The surface that this nanobody covered on its target, an integrase family protein from Gammaproteobacteria, consisted mainly of a loop and the helix that follows it, with a few residues from elsewhere in the chain at the edges. All structures and binding outcomes described here were computed by a model, and none was measured.

Target sequence: MAKSAYPTGVENHGGTLRIWFIYKGSRVRESLGVPDTPKNRKVAGELRASVCFSIKTGSFNYAAQFPDSPNLKRFGMESKEITVLELAE

Starting nanobody: EVQLVESGGGLVQPGRSLTLSCAASGFEISNGIYGWYRQAPGKQRELVAAIEDDDTAYIDSVRGRFTISRDNAKNSIYLQMNSLRPEDTALYYCARQKFTLSRLRFYHYWGQGTQVTVSS

A model of the two together, with the target as the first chain:
Amino acid sequence: MAKSAYPTGVENHGGTLRIWFIYKGSRVRESLGVPDTPKNRKVAGELRASVCFSIKTGSFNYAAQFPDSPNLKRFGMESKEITVLELAE
Amino acid sequence: EVQLVESGGGLVQPGRSLTLSCAASGFEISNGIYGWYRQAPGKQRELVAAIEDDDTAYIDSVRGRFTISRDNAKNSIYLQMNSLRPEDTALYYCARQKFTLSRLRFYHYWGQGTQVTVSS
């Protein structure tokens, strides 16, 4: 069933997992920094699905989800929003 | 209270071997996903090897030369590095991988790192 299958939008890049999704009309990629294992593929797929749902509903906070992403600059997001979201949870 | 402390780095000539150690305290390593990562100057941190239970994984550039292992009795993770090359020069980090439901995000708990320098 799951021969070398990756969940939608999950891929291996350089030994670790990366996801891709559509944000504001553009395809974007975010490195997850974790090894490519079956359990991590499943969790990455669930994370990607959650991100896509949040984008669709207008509740997605990019800087909160991916605080170290190079894409924050690409979309003009301020680093001060990231600092506010560093509060412990 | 939770700590990962790397040791065993040093300056060695090409072709030599080193064993890196990662001592965990404040938790037991018997479950979880652990990895060795490295970062050379001016480069991004990259995975080198990972272990989950008895399963291991390696990047292509170290396969056959490096071996990751776990000793639950010593609460430690090891990286045996053989046939070292100059391109293996980097700061090596041990990390425990986690995932948080509150932020839906993968998370690493990093050690401080141990320097490995391979040079003539």

Residues are numbered sequentially along each chain, not by an antibody scheme. At the start, most contacts came from the binder's third variable loop, CDR3. Its Phe106 lay against target Leu32, Val34, Asn40, Val43 and Ala44, while binder residues 103 to 105 formed hydrogen bonds with target Ala64 and Gln65. Binder Ala50 in CDR2 and Leu47 in the framework rested on target Pro35. Each variant was made from the best design so far, the incumbent.

Leu104→Phe + Arg105→Asn left predicted binding about the same, and the starting design stayed. Binder position 104 exchanged a backbone hydrogen bond to target Gln65 for packing against Glu46, Leu47 and Ser50. Position 105 gave up target Ala64 and Pro67 but bonded to Gln65, and binder His108 lost its hydrogen bond to target Gly33. These changes may have cancelled out.

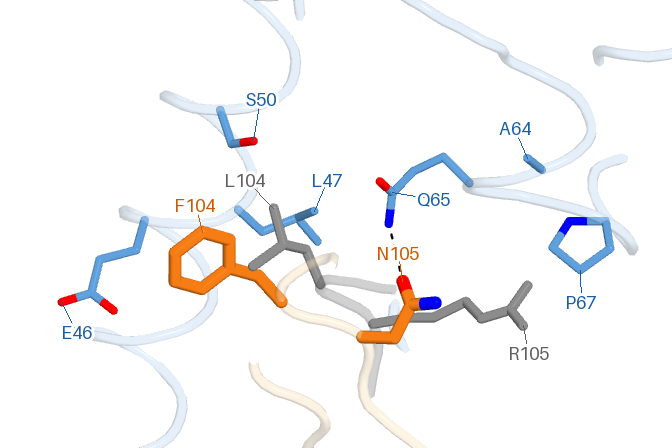
Leu104→Phe + Arg105→Asn near target Leu47, Gln65 and Pro67, with old side chains in gray, new ones in orange and target residues in blue. Only one of the repeated predictions is pictured each time, with dashes for its possible hydrogen bonds; the text follows the consensus of the predictions, so the two can differ.

Ser102→His + Phe106→Ile was predicted to impair binding. Binder Ser102 had only grazed target Glu89, whereas Phe106 had covered a largely nonpolar patch. Losing that ring is the likelier cause, though neither mutation was tested alone and the variant could not be placed reliably.

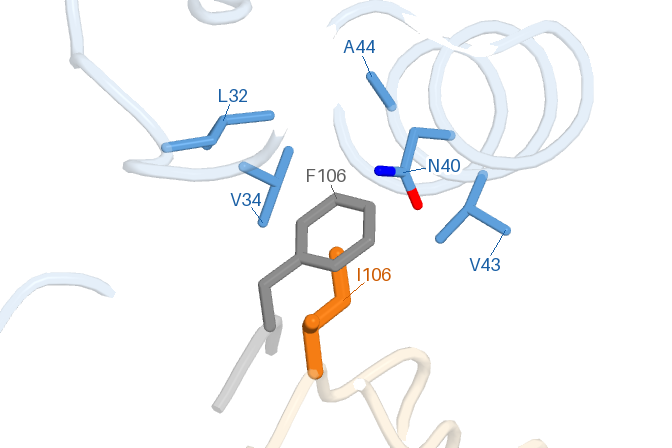
Phe106→Ile among target Leu32, Val34, Asn40, Val43 and Ala44.

With Arg103→Met + Arg105→Tyr, predicted binding was weaker. Binder Arg103 had bonded through its backbone to target Gln65, and Arg105 to the backbone of target Ala64. Replacing both may have unsettled this stretch of CDR3, but the new contacts were uncertain.

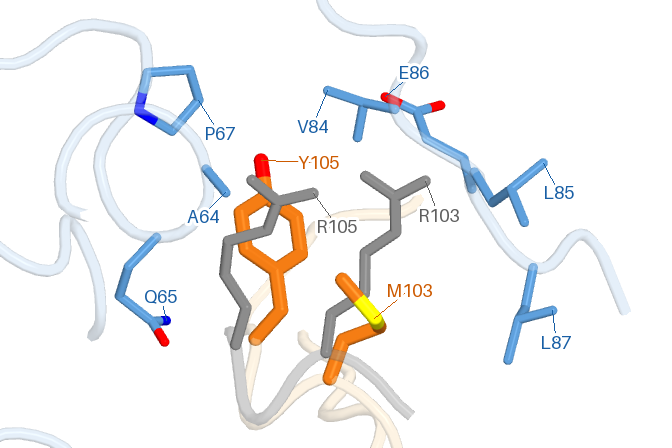
Arg103→Met + Arg105→Tyr beside target Ala64, Gln65, Pro67 and Leu85.

Arg105→Met made no appreciable difference to predicted binding and was not kept. Methionine preserved the packing against target Pro67 without the hydrogen bond to Ala64, suggesting that neither this bond nor the arginine's charge was essential.

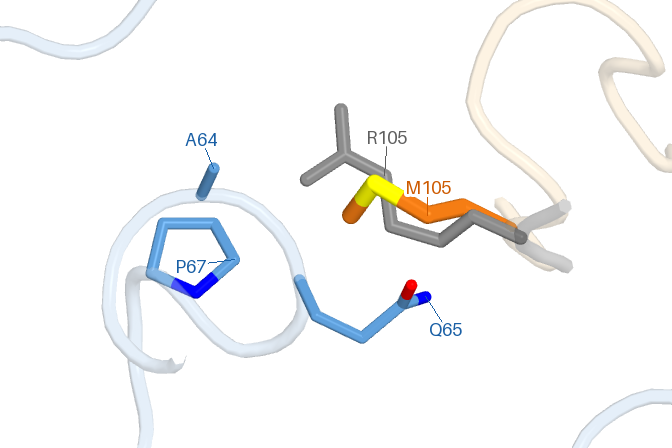
Arg105→Met beside target Ala64, Gln65 and Pro67.

Gln97→Trp gave a predicted loss. This CDR3 glutamine had touched target Val34 and hydrogen-bonded to Asn40. No dependable pose emerged, but a large, rigid indole plausibly fitted poorly where a slender polar side chain had been.

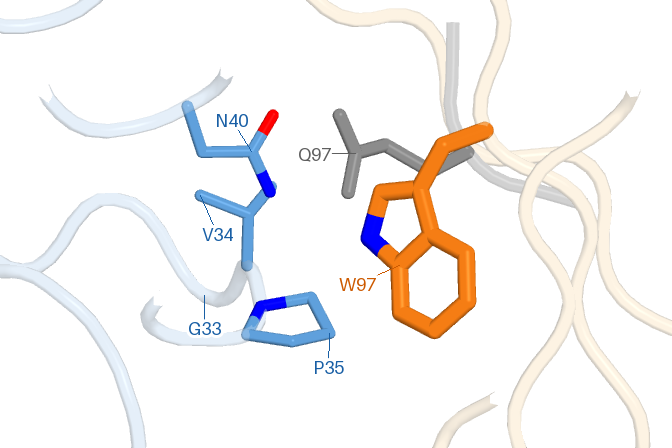
Gln97→Trp laid onto the earlier pose, near target Val34, Pro35 and Asn40.

Phe99→Tyr + Phe106→Trp was predicted to improve binding and became the incumbent. Binder Tyr99 retained target Val43 and added Lys39. Trp106 kept the phenylalanine's contacts, reached target Leu47 and hydrogen-bonded to Asn40. Tryptophan offers a broader ring and an NH donor, which may suit a nonpolar patch containing an asparagine, although the credit belongs to the pair.

The pose also shifted. Binder Ile33 in CDR1 now met target Lys39, while Glu52 and Asp55 in CDR2 met target Thr37 and Pro38, respectively. Binder Leu104 and His108 lost their hydrogen bonds to the target.

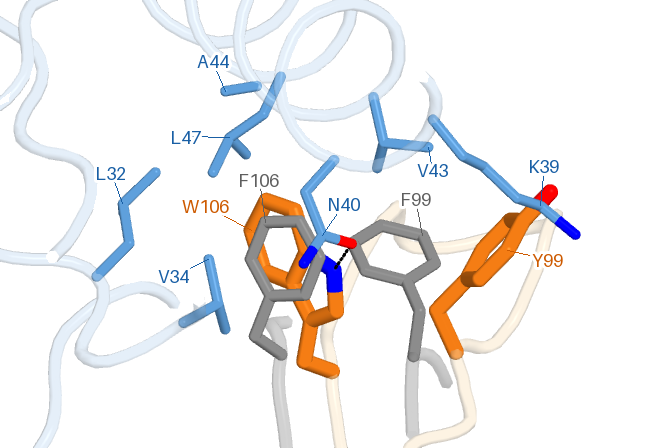
Phe99→Tyr + Phe106→Trp with target Val34, Lys39, Asn40, Val43 and Leu47.

Ile33→Asn + Asp55→Asn weakened predicted binding and left the pose unresolved. The first mutation put a polar group where isoleucine had lain against target Lys39, and the second removed a negative charge beside target Pro38. Either could have been costly.

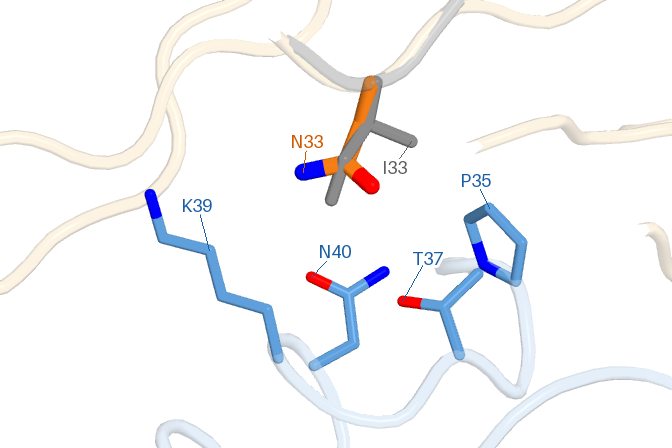
Ile33→Asn laid onto the earlier pose, near target Thr37, Lys39 and Asn40.

Ile33→Met alone also produced a predicted loss, with no reliable placement. Since methionine is nonpolar too, the contact with target Lys39 may have depended on isoleucine's compact, branched shape.

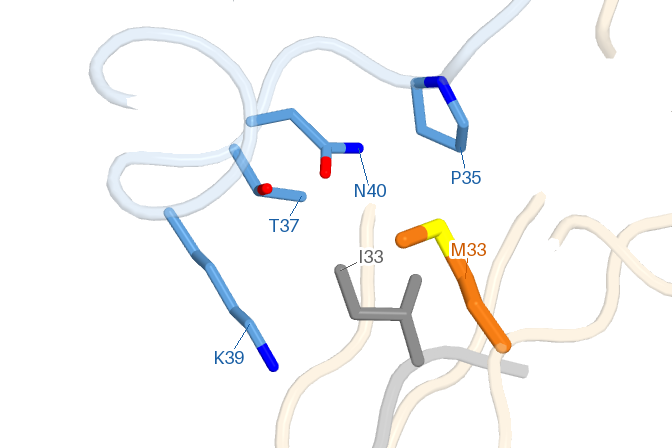
Ile33→Met beside target Pro35, Thr37, Lys39 and Asn40.

For Ala50→Tyr + Asp55→Val, predicted binding was far weaker. Binder Ala50 had sat directly against target Pro35, probably leaving little room for a ring, and valine removed the carboxylate near target Pro38. Without a trustworthy new pose, the two effects could not be told apart.

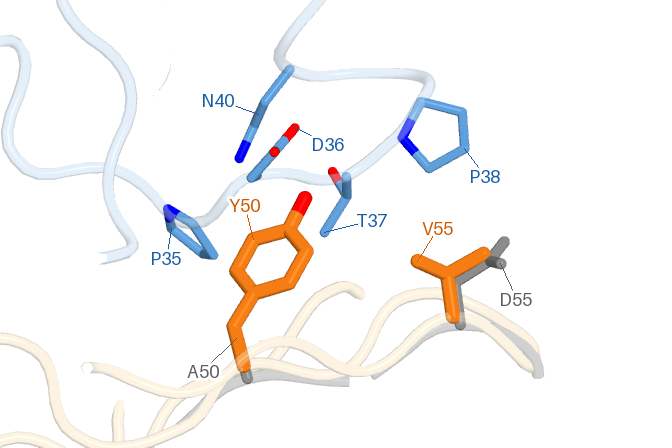
Ala50→Tyr + Asp55→Val overlaid on the earlier pose, with target Pro35, Asp36, Thr37 and Pro38.

Tyr99→Leu + Leu104→Val was predicted to impair binding. Both binder residues had leaned on the target helix, Tyr99 at Lys39 and Val43, and Leu104 at Glu46 and Leu47. Smaller side chains may have covered it less well, though their positions were uncertain.

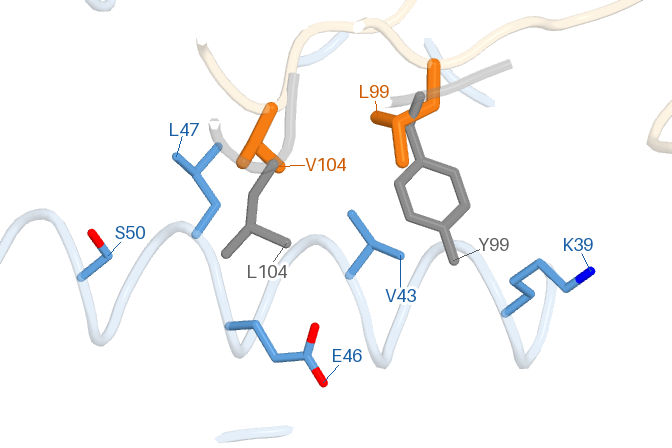
Tyr99→Leu + Leu104→Val along target Lys39, Val43, Glu46 and Leu47.

Glu52→Tyr + Leu104→Gly brought a large predicted loss and no clear pose. Binder Glu52 had hydrogen-bonded to target Thr37 and lain against Lys39, a natural partner for an acid. Tyrosine lacks that charge, while glycine removed the side chain facing the target helix and may have loosened CDR3.

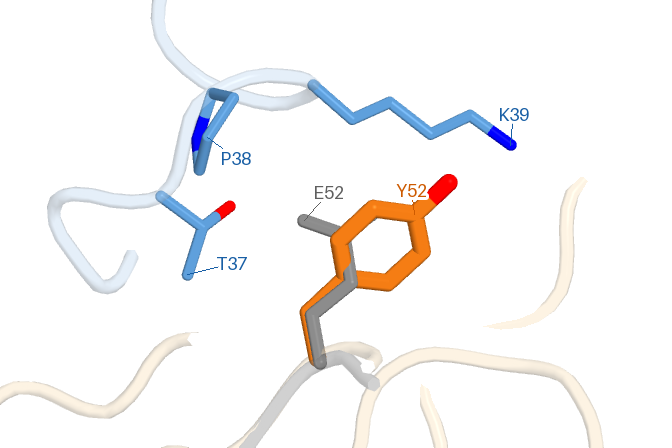
Glu52→Tyr laid onto the earlier pose, near target Thr37, Pro38 and Lys39.

Gln97→Arg + Tyr99→Glu made predicted binding much weaker. A long cation replaced the partner of target Asn40, and an acid replaced the ring over target Val43. The new geometry was unclear, but any attraction between binder Glu99 and target Lys39 was apparently too little to compensate.

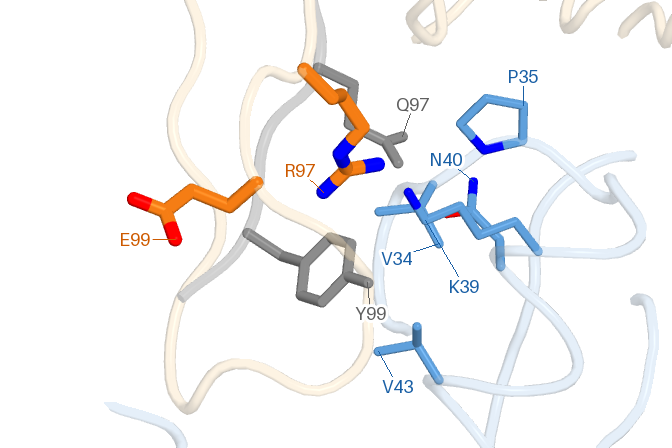
Gln97→Arg + Tyr99→Glu overlaid on the earlier pose, with target Lys39, Asn40 and Val43.

Asp55→Arg was predicted to impair binding severely. Binder Asp55 had touched target Pro38, close to the positively charged Lys39 and Arg41. Charge repulsion, added bulk or both could explain the result, though no reliable structure was available to decide.

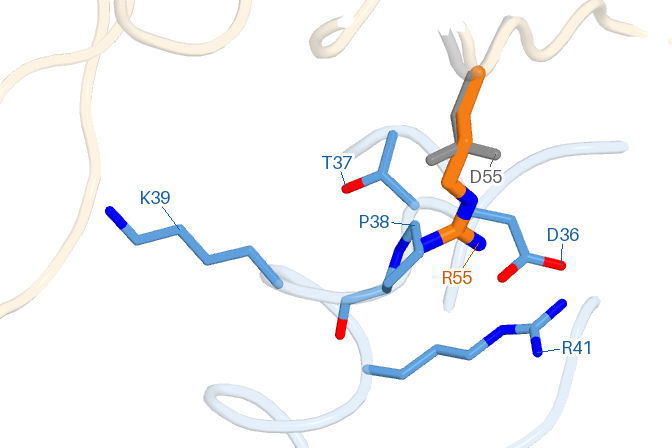
Asp55→Arg laid onto the earlier pose, near target Pro38, Lys39 and Arg41.

Glu52→Arg + Arg105→Tyr gave another large predicted loss, again without a settled pose. Reversing the binder's charge beside target Lys39 is a plausible cause. However, Arg105 had bonded to target Ala64, and tyrosine there had featured in an earlier loss, so it may have contributed.

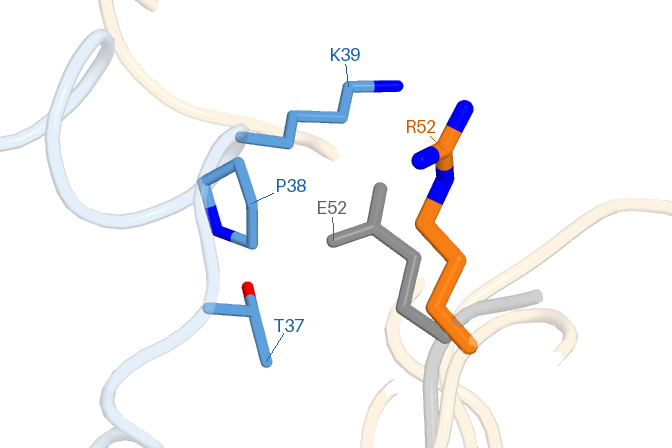
Glu52→Arg overlaid on the earlier pose, with target Thr37, Pro38 and Lys39.

After Ile33→Gln + Trp106→Phe, predicted binding was weaker and the pose doubtful. Phenylalanine cannot make tryptophan's side-chain hydrogen bond to target Asn40, and glutamine changed the group facing target Lys39. Because a mutation at binder position 33 had already hurt on its own, this variant did not isolate the value of Trp106.

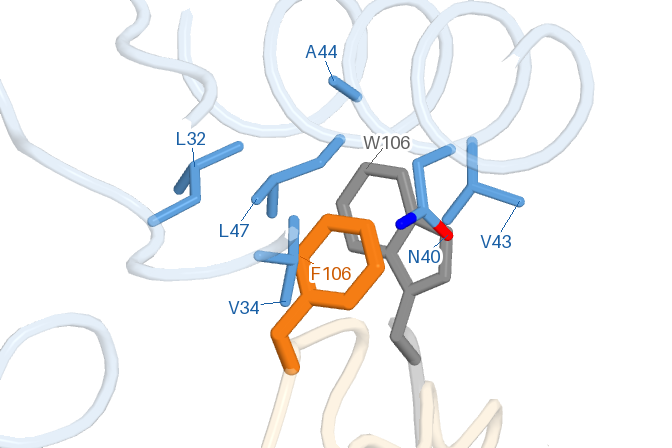
Trp106→Phe among target Leu32, Val34, Asn40, Val43, Ala44 and Leu47.

Gln97→Glu + Arg103→Trp yielded a predicted gain, and both mutations were carried forward. Glutamate, similar in shape to glutamine, kept the hydrogen bond to target Asn40, and its charge may have suited this basic stretch of helix. Binder Arg103 had only brushed target Leu47 and Gln65, whereas Trp103 made nonpolar contact with Leu85. Binder Tyr107 also reached target Glu89. Either mutation could have driven the gain.

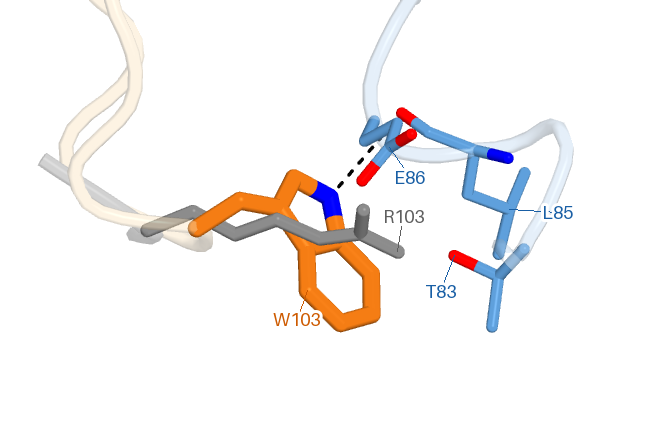
Arg103→Trp near target Thr83, Leu85 and Glu86, with the old binder laid onto the new pose.

Ile33→Met + Ala57→Tyr left predicted binding far weaker. In the incumbent, binder Ile33 touched target Thr37 and Lys39, and Ala57 in CDR2 touched target Pro35 and Asp36. Methionine had been unfavorable before, and tyrosine may have added crowding, although the variant could not be positioned with confidence.

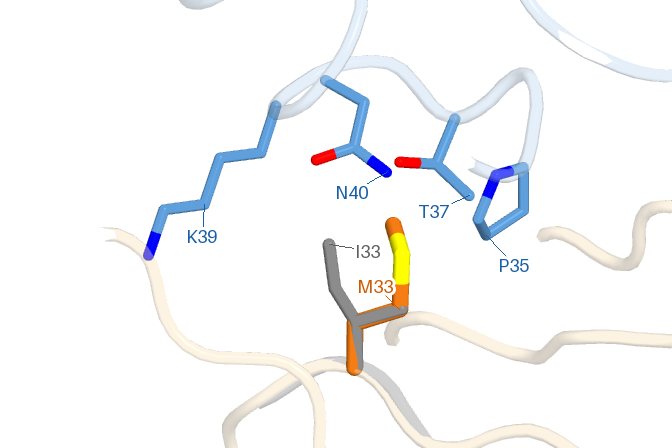
Ile33→Met laid onto the earlier pose, near target Pro35, Thr37 and Lys39.

Thr100→Ser + His108→Phe strengthened predicted binding and became the incumbent. Neither original CDR3 residue had touched the target consistently, nor did Ser100, and Phe108 only skimmed target Val34. Binder Leu104 recovered its backbone hydrogen bond to target Gln65, while Tyr107 left target Glu89. The loop may have settled differently, but direct contacts explained little.

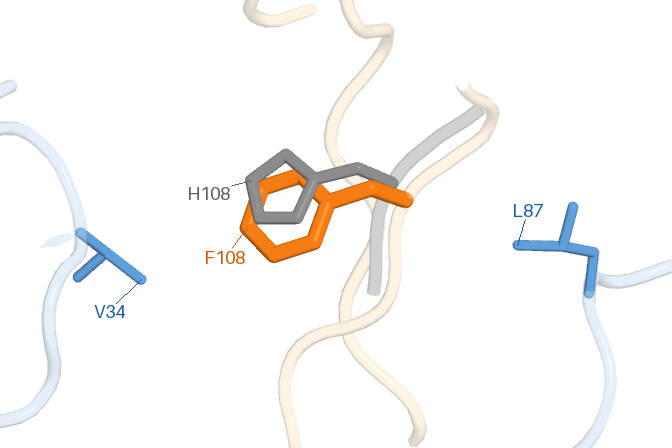
His108→Phe near target Val34 and Leu87.

Tyr34→Val, in the binder's CDR1, was predicted to improve binding and was kept. Neither side chain made a persistent target contact. Elsewhere, binder Ala57 gained packing against target Pro35, and Glu52 lost packing against target Lys39. The effect was presumably indirect, and these contacts did not establish its cause.

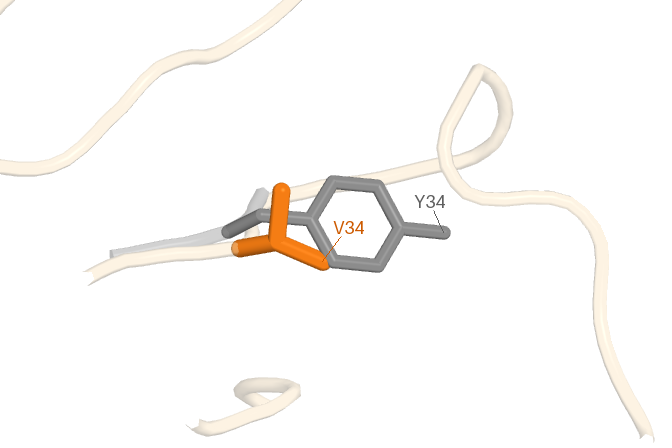
Tyr34→Val in the binder, with no target residue close enough to be drawn.

That variant was the best overall, with a confidently modelled interface and far stronger predicted binding than the start. It carried Tyr34→Val + Gln97→Glu + Phe99→Tyr + Thr100→Ser + Arg103→Trp + Phe106→Trp + His108→Phe.

Final nanobody: EVQLVESGGGLVQPGRSLTLSCAASGFEISNGIVGWYRQAPGKQRELVAAIEDDDTAYIDSVRGRFTISRDNAKNSIYLQMNSLRPEDTALYYCAREKYSLSWLRWYFYWGQGTQVTVSS

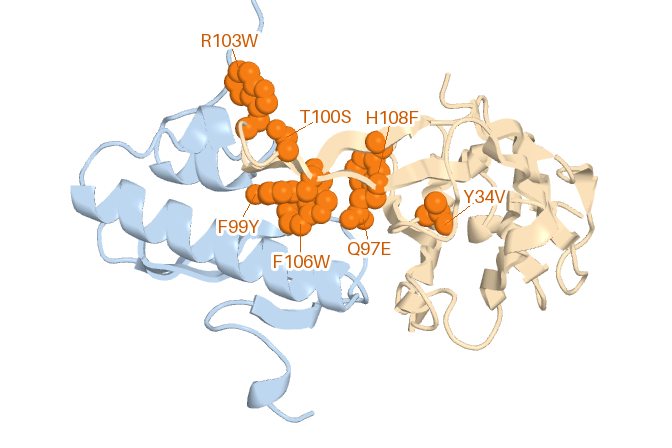
The final complex, with the target in pale blue, the binder in pale orange and side chains that differ from the start as orange spheres.

Taken together, the predictions favored a large aromatic at binder position 106, where tryptophan spanned the target's loop and helix and hydrogen-bonded to Asn40. Alongside it, they favored an aromatic at 99 over target Val43 and a slender hydrogen-bonding residue, such as glutamate, at 97. Against target Pro35 to Lys39, the preferred binder residues were a branched isoleucine at 33, small alanines at 50 and 57, and acids at 52 and 55. Binder positions 104 and 105, near target Ala64 and Gln65, tolerated some change. Valine at binder position 34 helped without steady contact, and Ser100, Trp103 and Phe108 each arrived in a favorable pair.

The predictions disfavored arginine at binder positions 52, 55 and 97, bulky rings at 50, 52, 57 and 97, tyrosine at 105, smaller aliphatic residues at 99, 104 and 106, and every replacement tried for Ile33. Of these warnings, Ile33→Met, Asp55→Arg and Gln97→Trp were the firmest, because each was tested alone.